A tryptophan in a loop just beyond a helix stands out at this site on the target, a GIY-YIG domain-containing protein from Halomonadaceae. All structures and binding outcomes here come from a predictive model, not from measurement.

Target sequence: MALTTTTWYLYLLECRRGTYVGITNDLTKRYQAHRTGKGARYTRAHPPTALLGAQPFPDRATASQAEYRLKQRTPDQKRHWARQWPVEGWHPESE

Starting antibody Fv: VH: QVQLVQSGAEVKKPGASVKVSCKASGYSFFSGILHWVRQAPGQGLEWMGYILTLLGLTKYNEKFKGKATMTSDTSASTAYMELSSLRSDDTAVYYCARQMKISRNGIYWGQGTTVTVSS VL: DIVMTQSPSTLSASVGDRVTITCKASQSVRKRLAWYQQKPGKAPKLLISDASNLQSGVPSRFSGSGSGTEFTLTISSLQPDDFATYFCQQSIFFTLTFGQGTKLEIK

Predicted complex (target, then binder):
């Protein structure tokens, strides 16, 4: 039996204004939280319109380190990063 | 297509250090994962670690912590691996290998850099 | 840390034979498994990605199967050019680990 591990994602949202960088172990649940104003202060003010990309990580600590680094990139670099990490087969289901 | 061109062969004495470079050419790739892999003569492939080239984050195989140092220069599309305190058993071919999520066809390998450590 | 175990370590076979090489992972790698061919003095050559996706330019006699923890590489009719060393490699969570290799030798 493989060890139980939970995949963590570093993700980038398109918002009404700008973009939002975050991490989660459940993309759908987190995206819905952002859409309903329960995710973050920024996305409450600027609701998300799309998930631009998500990179998987083996644990929260690694995703969090990457989150810190990605937040320091320019908007163009963030979007370029997201384009390399498309979320295949993902949909914001169960609305 | 992404191509990876590595620096040339090195001959070093025990105790020296070496810095191997890996330059990407082709499309922009300042995001993605660059791996370093070694192969000693007659041996299998041994993963040394990776660097997330845009983010500068590294993960080392525990065996190589303190031995290898990985860095990148995204403006030059070049990654580096420095090996310190070389010993004869560090003699190997060192490969860089690029992994990008959108390339479902796997990993692009550099041509390898032979490092020979002679006593 | 994921350990990849190949079997057999050495395989002797004749031209025309069907050969199978097995790779086992210590935990699930889903389908993030690749197969490589390597000849002396050369960088590894990718044959199969994502367990079963044959790479462009690789002869159709090569095939891969499996998911999770057990994977196979099959060569349906061995050719002289196929005598080489074969490695499996996993890339889940971006830590690469390789099987120890299978040397395919002429009988």
């Amino acid at each position: 039996m493989a060890l139980t591990t939970t995949t963590w994602y570093l993700y980038l949202l398109e918002c009404r204004r700008g973009t939002y960088v975050g991490i989660t172990n459940d993309l759908t649940k987190r995206y819905q939280a952002h859409r309903t104003g329960k995710g973050a202060r920024y996305t409450r003010a600027h609701p998300p319109t799309a998930l631009l990309g998500a990179q998987p990580f083996p644990d929260r600590a690694t995703a969090s380190q990457a989150e810190y680094r990605l937040k320091q990139r320019t908007p163009d670099q963030k979007r370029h990063w997201a384009r390399q990490w498309p979320v295949e087969g993902w949909h914001p289901e169960s609305e | 297509q992404v191509q990876l061109v590595q620096s040339g062969a090195e001959v070093k004495k025990p105790g020296a250090s070496v810095k191997v470079s890996c330059k990407a050419s082709g499309y922009s790739f300042f995001s993605g994962i660059l791996h370093w892999v070694r192969q000693a003569p007659g041996q299998g492939l041994e993963w040394m670690g990776y660097i997330l080239t845009l983010l500068g984050l590294t993960k080392y195989n525990e065996k190589f912590k303190g031995k290898a140092t990985m860095t990148s220069d995204t403006s030059a599309s070049t990654a580096y691996m420095e090996l310190s305190s070389l010993r004869s058993d560090d003699t190997a071919v060192y490969y860089c290998a690029r992994q990008m999520k959108i390339s479902r066809n796997g990993i692009y390998w550099g041509q390898g850099t032979t490092v020979t450590v002679s006593s | 840390d994921i350990v990849m175990t190949q079997s057999p370590s050495t395989l002797s076979a004749s031209v025309g034979d069907r050969v199978t090489i097995t790779c086992k992972a210590s935990q699930s790698v889903r389908k993030r498994l690749a197969w490589y061919q390597q000849k002396p003095g050369k960088a590894p050559k990718l044959l199969i990605s994502d367990a079963s996706n044959l790479q462009s330019g690789v002869p159709s006699r090569f095939s891969g199967s499996g998911s999770g923890t057990e994977f196979t590489l099959t060569i349906s009719s061995l050719q002289p050019d196929d005598f080489a060393t074969y490695f499996c490699q996993q890339s889940i969570f971006f830590t690469l680990t390789f099987g120890q290799g299978t040397k395919l030798e002429i009988k």

Numbering is sequential along each chain. Binder residues and mutations are marked VH or VL; the rest belong to the target.

Initially, that tryptophan, W85, meets VH I33 and VL F94. VH L54, VH L55 and VH L57 cover a mostly helical surface between Q65 and W81, while VL F93 rests against T7, F57 and P58.

Round 1. What follows from VH S31→N/L54→Q, which puts amides into CDR-H1 and CDR-H2?

Result: The pair is predicted to weaken binding, so the starting design remains the baseline. VH S31 lay against Q84, and VH L54 against R73, Q77 and W81. The variant cannot be placed reliably. Losing a nonpolar partner for W81 may be costly, but neither mutation is tested alone.

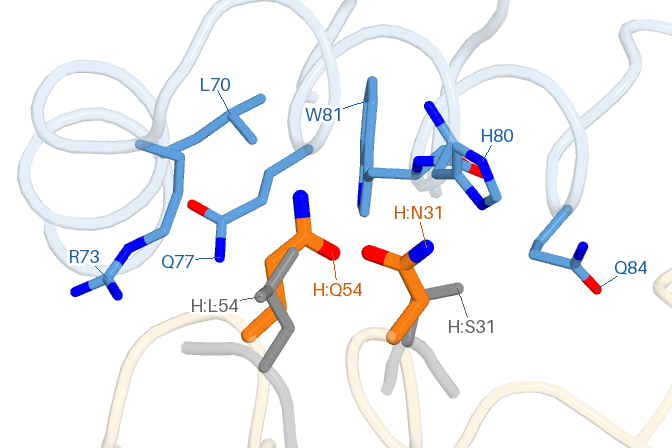
VH S31→N/L54→Q with Q77, W81 and Q84, showing old side chains in gray, new ones in orange and target residues in blue. Each close-up shows one of several predicted models, with close polar atoms joined by dashes; only those that persist from model to model count as bonds in the text.

Round 2. How does VH L52→Q in CDR-H2 fare?

Result: It is computed to be favorable and enters the baseline. The leucine touched F57, whereas the glutamine hydrogen-bonds to Q55, suggesting that a polar partner suits this strand. In CDR-H3, VH K101 gains contact with P86 and VH M100 leaves Q84.

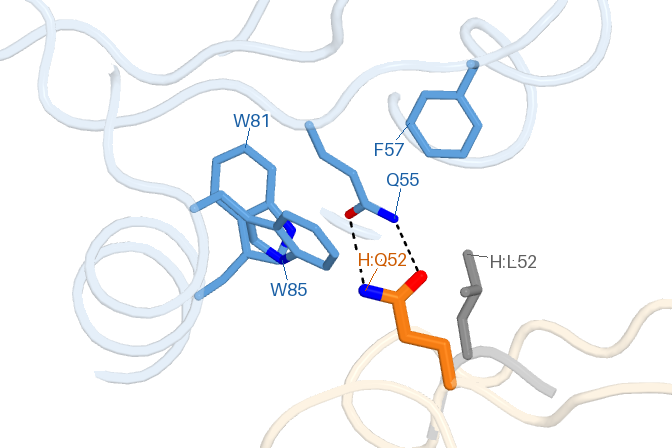
VH L52→Q with Q55, F57, W81 and W85.

Round 3. What about VH L54→I together with VL R30→G/F94→M?

Result: Predicted binding is about the same, and the baseline stays. The isoleucine keeps Q77 and W81 and adds H80. VL G30 loses a faint CDR-L1 contact with Y9, and VL M94 in CDR-L3 keeps W85 but gives up Q55 and P56. Gains and losses may cancel.

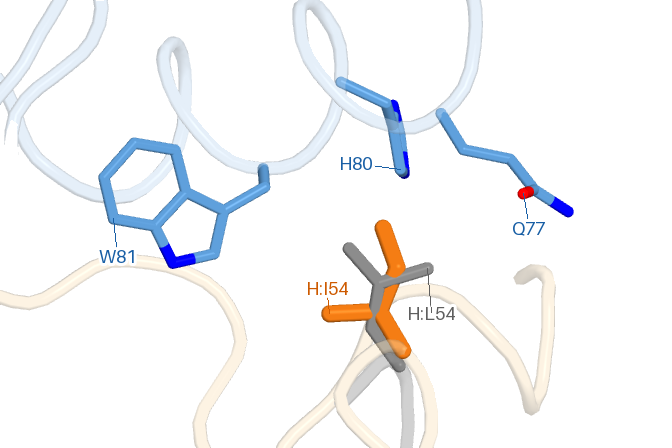
VH L54→I with Q77, H80 and W81.

Round 4. What does VH L54→I/G56→E/K101→Q do?

Result: It is predicted to strengthen binding, and all three mutations carry forward. VH I54 again adds H80. Where VH G56 made a backbone hydrogen bond to R69, the glutamate forms a salt bridge with R73. VH Q101 keeps W85 but not P86. An acid plausibly suits this arginine-bearing surface, though no mutation can be credited individually.

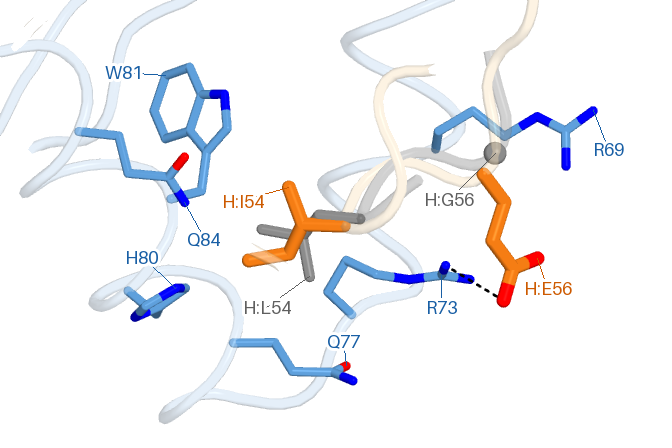
VH L54→I/G56→E with R69, R73, H80 and W81.

Round 5. How does VH I102→Y in CDR-H3 affect binding?

Result: It is computed to be neutral and is set aside. The isoleucine touched Q84, while the larger ring lies against P56 and W85, apparently an even exchange.

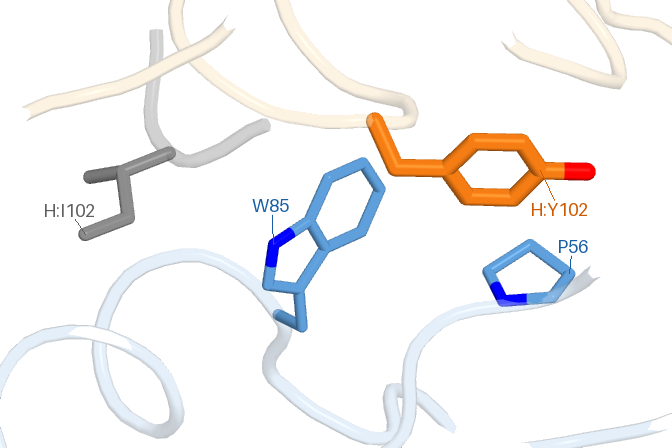
VH I102→Y with P56 and W85.

Round 6. What happens when VH Q101→A/I102→W shrinks one side chain and enlarges its neighbor?

Result: The prediction hardly moves, so the baseline holds. VH A101 touches Q84 where the glutamine touched W85. VH W102 loses the isoleucine's contact with Q84 and finds no lasting partner, so its bulk seems to go unused.

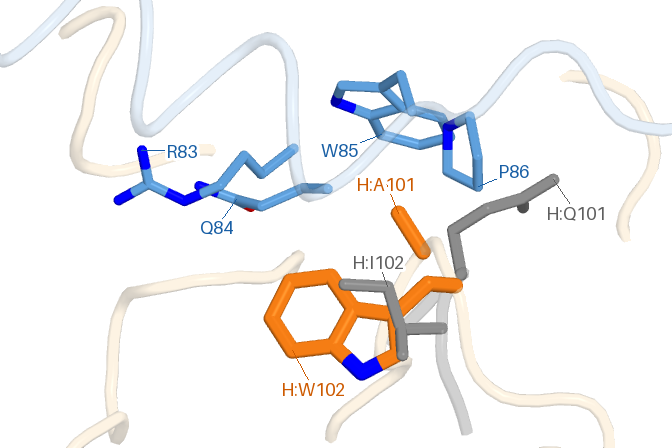
VH Q101→A/I102→W with R83, Q84, W85 and P86.

Round 7. What comes of pairing VH I102→Y with VL F94→S?

Result: The combination is computed to be favorable and becomes the baseline. VH Y102 lies against P56 and W85, and its backbone hydrogen-bonds to that of Q84. VL F94 covered Q55, P56 and W85, but the serine only grazes W85. Since the tyrosine alone was neutral, the serine may help by clearing a surface for which the two rings compete.

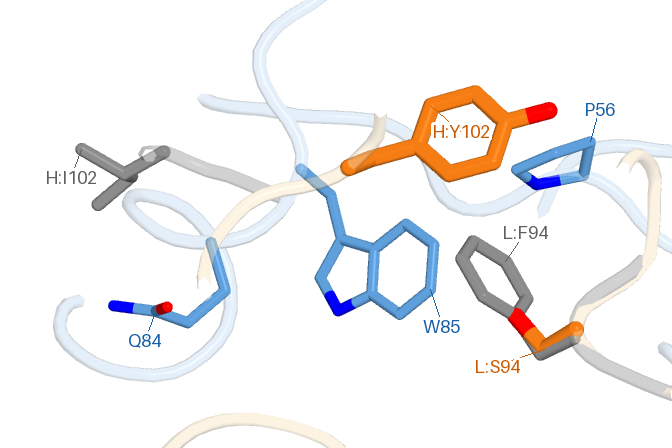
VH I102→Y and VL F94→S with P56, Q84 and W85.

Round 8. What is the effect of VH R104→K, which keeps a positive charge in CDR-H3?

Result: Modelled binding is essentially unchanged, and the arginine stays. It rests against E88 and forms a salt bridge there, whereas lysine makes no persistent contact. That bridge therefore seems to contribute little.

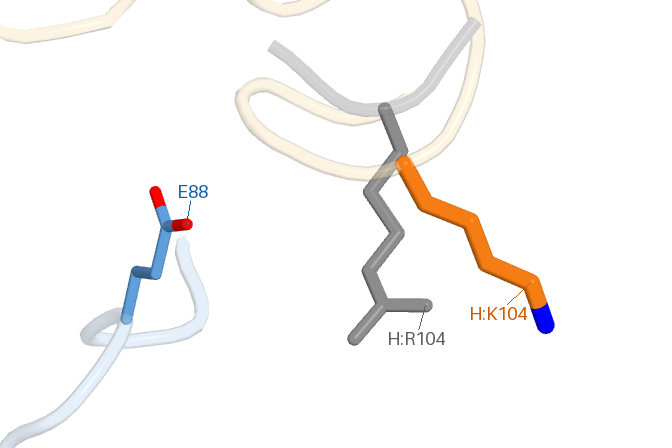
VH R104→K with E88.

Round 9. How does VL L33→V in CDR-L1 compare?

Result: It is predicted to make little difference and is not kept. Neither side chain engages the target, which fits the outcome, although VH R104 loses its packing against E88.

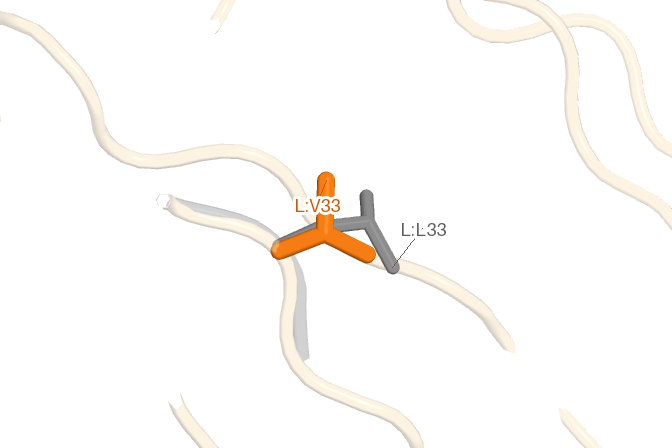
VL L33→V in close-up.

Round 10. What follows from VH S31→G/L57→Y?

Result: The pair is predicted to weaken binding sharply and is dropped. In the baseline, VH S31 touches and hydrogen-bonds to H80; glycine, lacking the hydroxyl, only brushes H80 and Q84. VH L57 sat against A66, while the tyrosine lies on R69. The lost bond, a poorer fit beside the small A66, or both could be responsible.

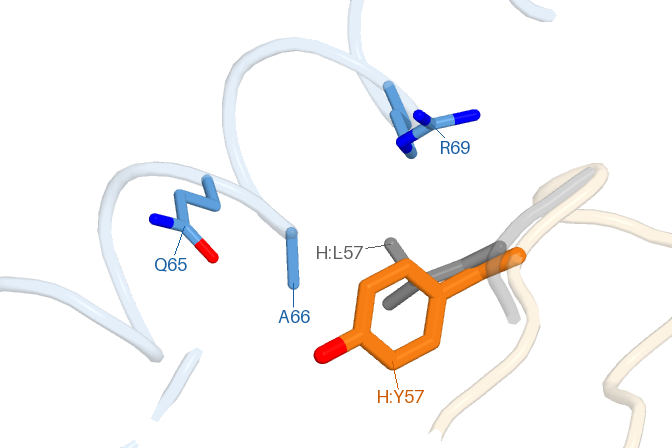
VH L57→Y with Q65, A66 and R69.

Round 11. What does VH G32→Y/T53→P/R104→K, with a mutation in each VH CDR, do?

Result: The set is computed to be neutral, leaving the baseline in place. VH Y32 packs against and hydrogen-bonds to Q84, which the glycine scarcely reached. VH position 53 has no stable target contact either way. The E88 salt bridge and the bond from VH S31 to H80 disappear, perhaps offsetting the gain.

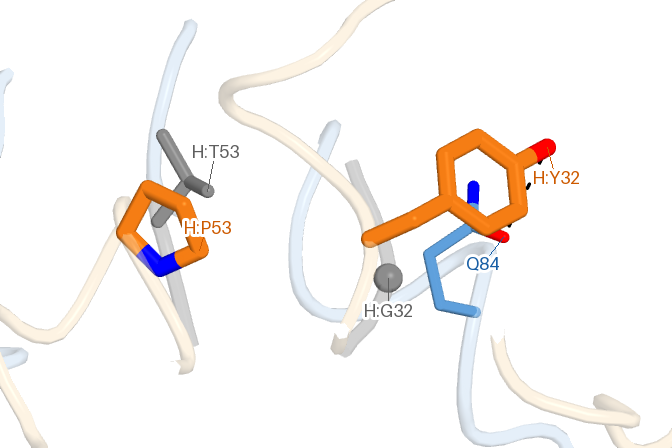
VH G32→Y/T53→P with Q84.

Round 12. What happens when VH G106→A adds a methyl group to CDR-H3?

Result: Predicted binding stays level, and the glycine is retained. Neither residue holds on to the target. Changes elsewhere may balance: among them, VH F30 gains a backbone hydrogen bond to Q84 as VH Y102 loses its own.

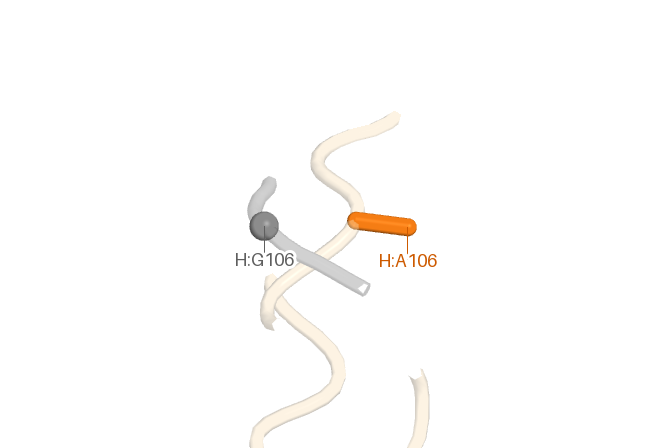
VH G106→A in close-up.

Round 13. How does VL F93→Q in CDR-L3 fare?

Result: It is computed to be strongly unfavorable, and the baseline stands. The phenylalanine lay across P56, F57 and P58; with glutamine, the complex has no dependable arrangement. A flexible amide probably cannot replace a ring on this nonpolar patch.

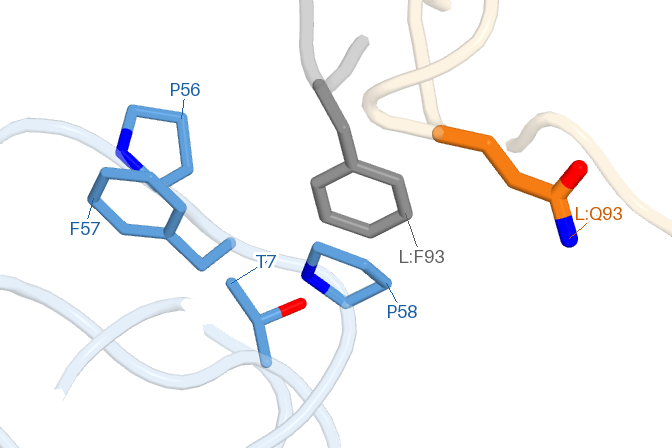
VL F93→Q with T7, P56, F57 and P58.

Round 14. And VL F93→L, which keeps the position nonpolar?

Result: This too is predicted to weaken binding greatly and is discarded. Leucine touches T7 instead of P56, F57 and P58, and new bonds from VH L55 and VH E56 to R69 do not compensate. Both replacements suggest that the patch needs a broad, flat ring.

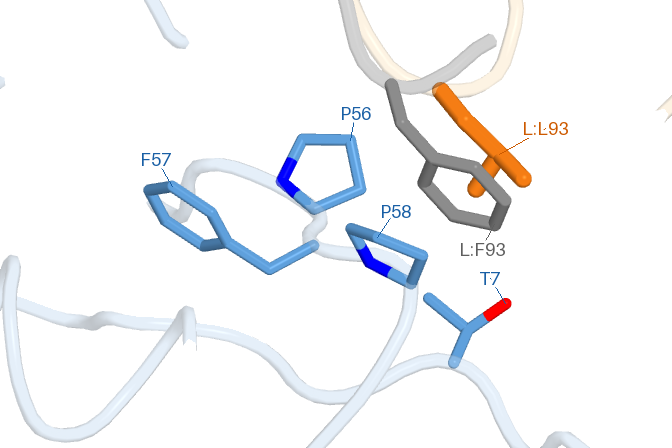
VL F93→L with T7, P56, F57 and P58.

Round 15. What comes of VH L55→R/L57→Y with VL R30→S?

Result: The combination is computed to be highly unfavorable and is not adopted. VH L55 nestled against R69, L70 and W81, VH L57 met A66, and VL R30 skimmed T7 and Y9. The variant's placement is too uncertain to assign contacts. An arginine near R69 and R73 may be repelled, but VH L57→Y also featured in round 10, so the cause is unresolved.

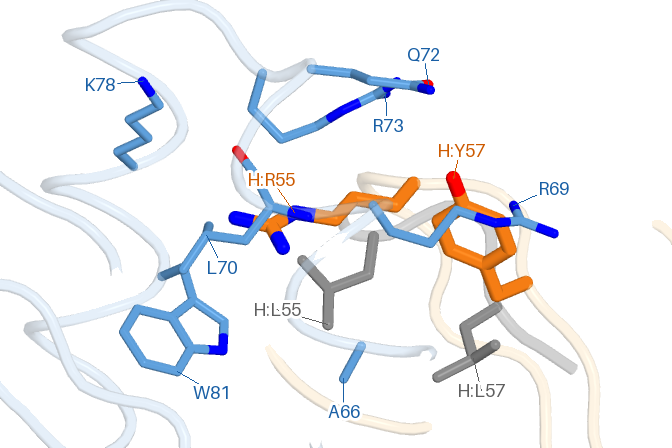
VH L55→R/L57→Y with A66, R69, L70, R73 and W81.

The best design is the baseline from round 7, carrying VH L52→Q/L54→I/G56→E/K101→Q/I102→Y and VL F94→S. It is predicted to bind far more strongly than the starting design, with a confidently modelled interface.

Final sequences: VH: QVQLVQSGAEVKKPGASVKVSCKASGYSFFSGILHWVRQAPGQGLEWMGYIQTILELTKYNEKFKGKATMTSDTSASTAYMELSSLRSDDTAVYYCARQMQYSRNGIYWGQGTTVTVSS VL: DIVMTQSPSTLSASVGDRVTITCKASQSVRKRLAWYQQKPGKAPKLLISDASNLQSGVPSRFSGSGSGTEFTLTISSLQPDDFATYFCQQSIFSTLTFGQGTKLEIK

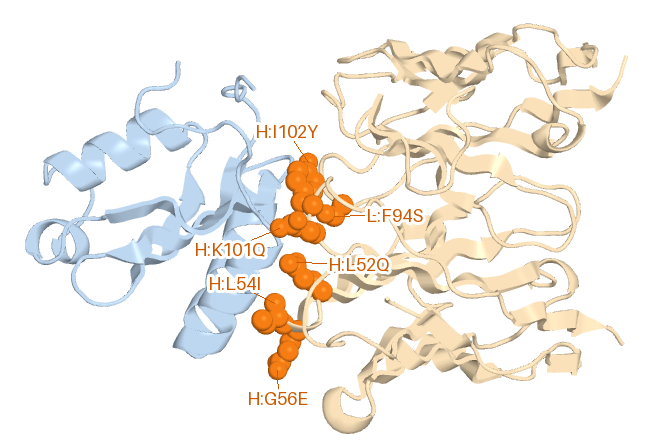
The final complex, with the target in pale blue, the binder in pale orange and mutated side chains as orange spheres.

The predictions favor an aromatic ring at VL 93, where phenylalanine covers P56, F57 and P58, and a glutamine at VH 52 to hydrogen-bond with Q55. They also favor tyrosine at VH 102 against P56 and W85 when VL 94 is a small serine.

Support for other positions comes from combined mutations and is less certain. It points to aliphatic side chains at VH 54, VH 55 and VH 57 along the helices, an acid at VH 56 facing R73, and serine at VH 31 for H80. Glutamine at VH 101 also fits, hydrogen-bonding to the backbone of R83 in the final design.

The changes to avoid are glutamine or leucine at VL 93 and, more tentatively, polar or charged side chains at VH 54 and VH 55, tyrosine at VH 57, and loss of VH S31.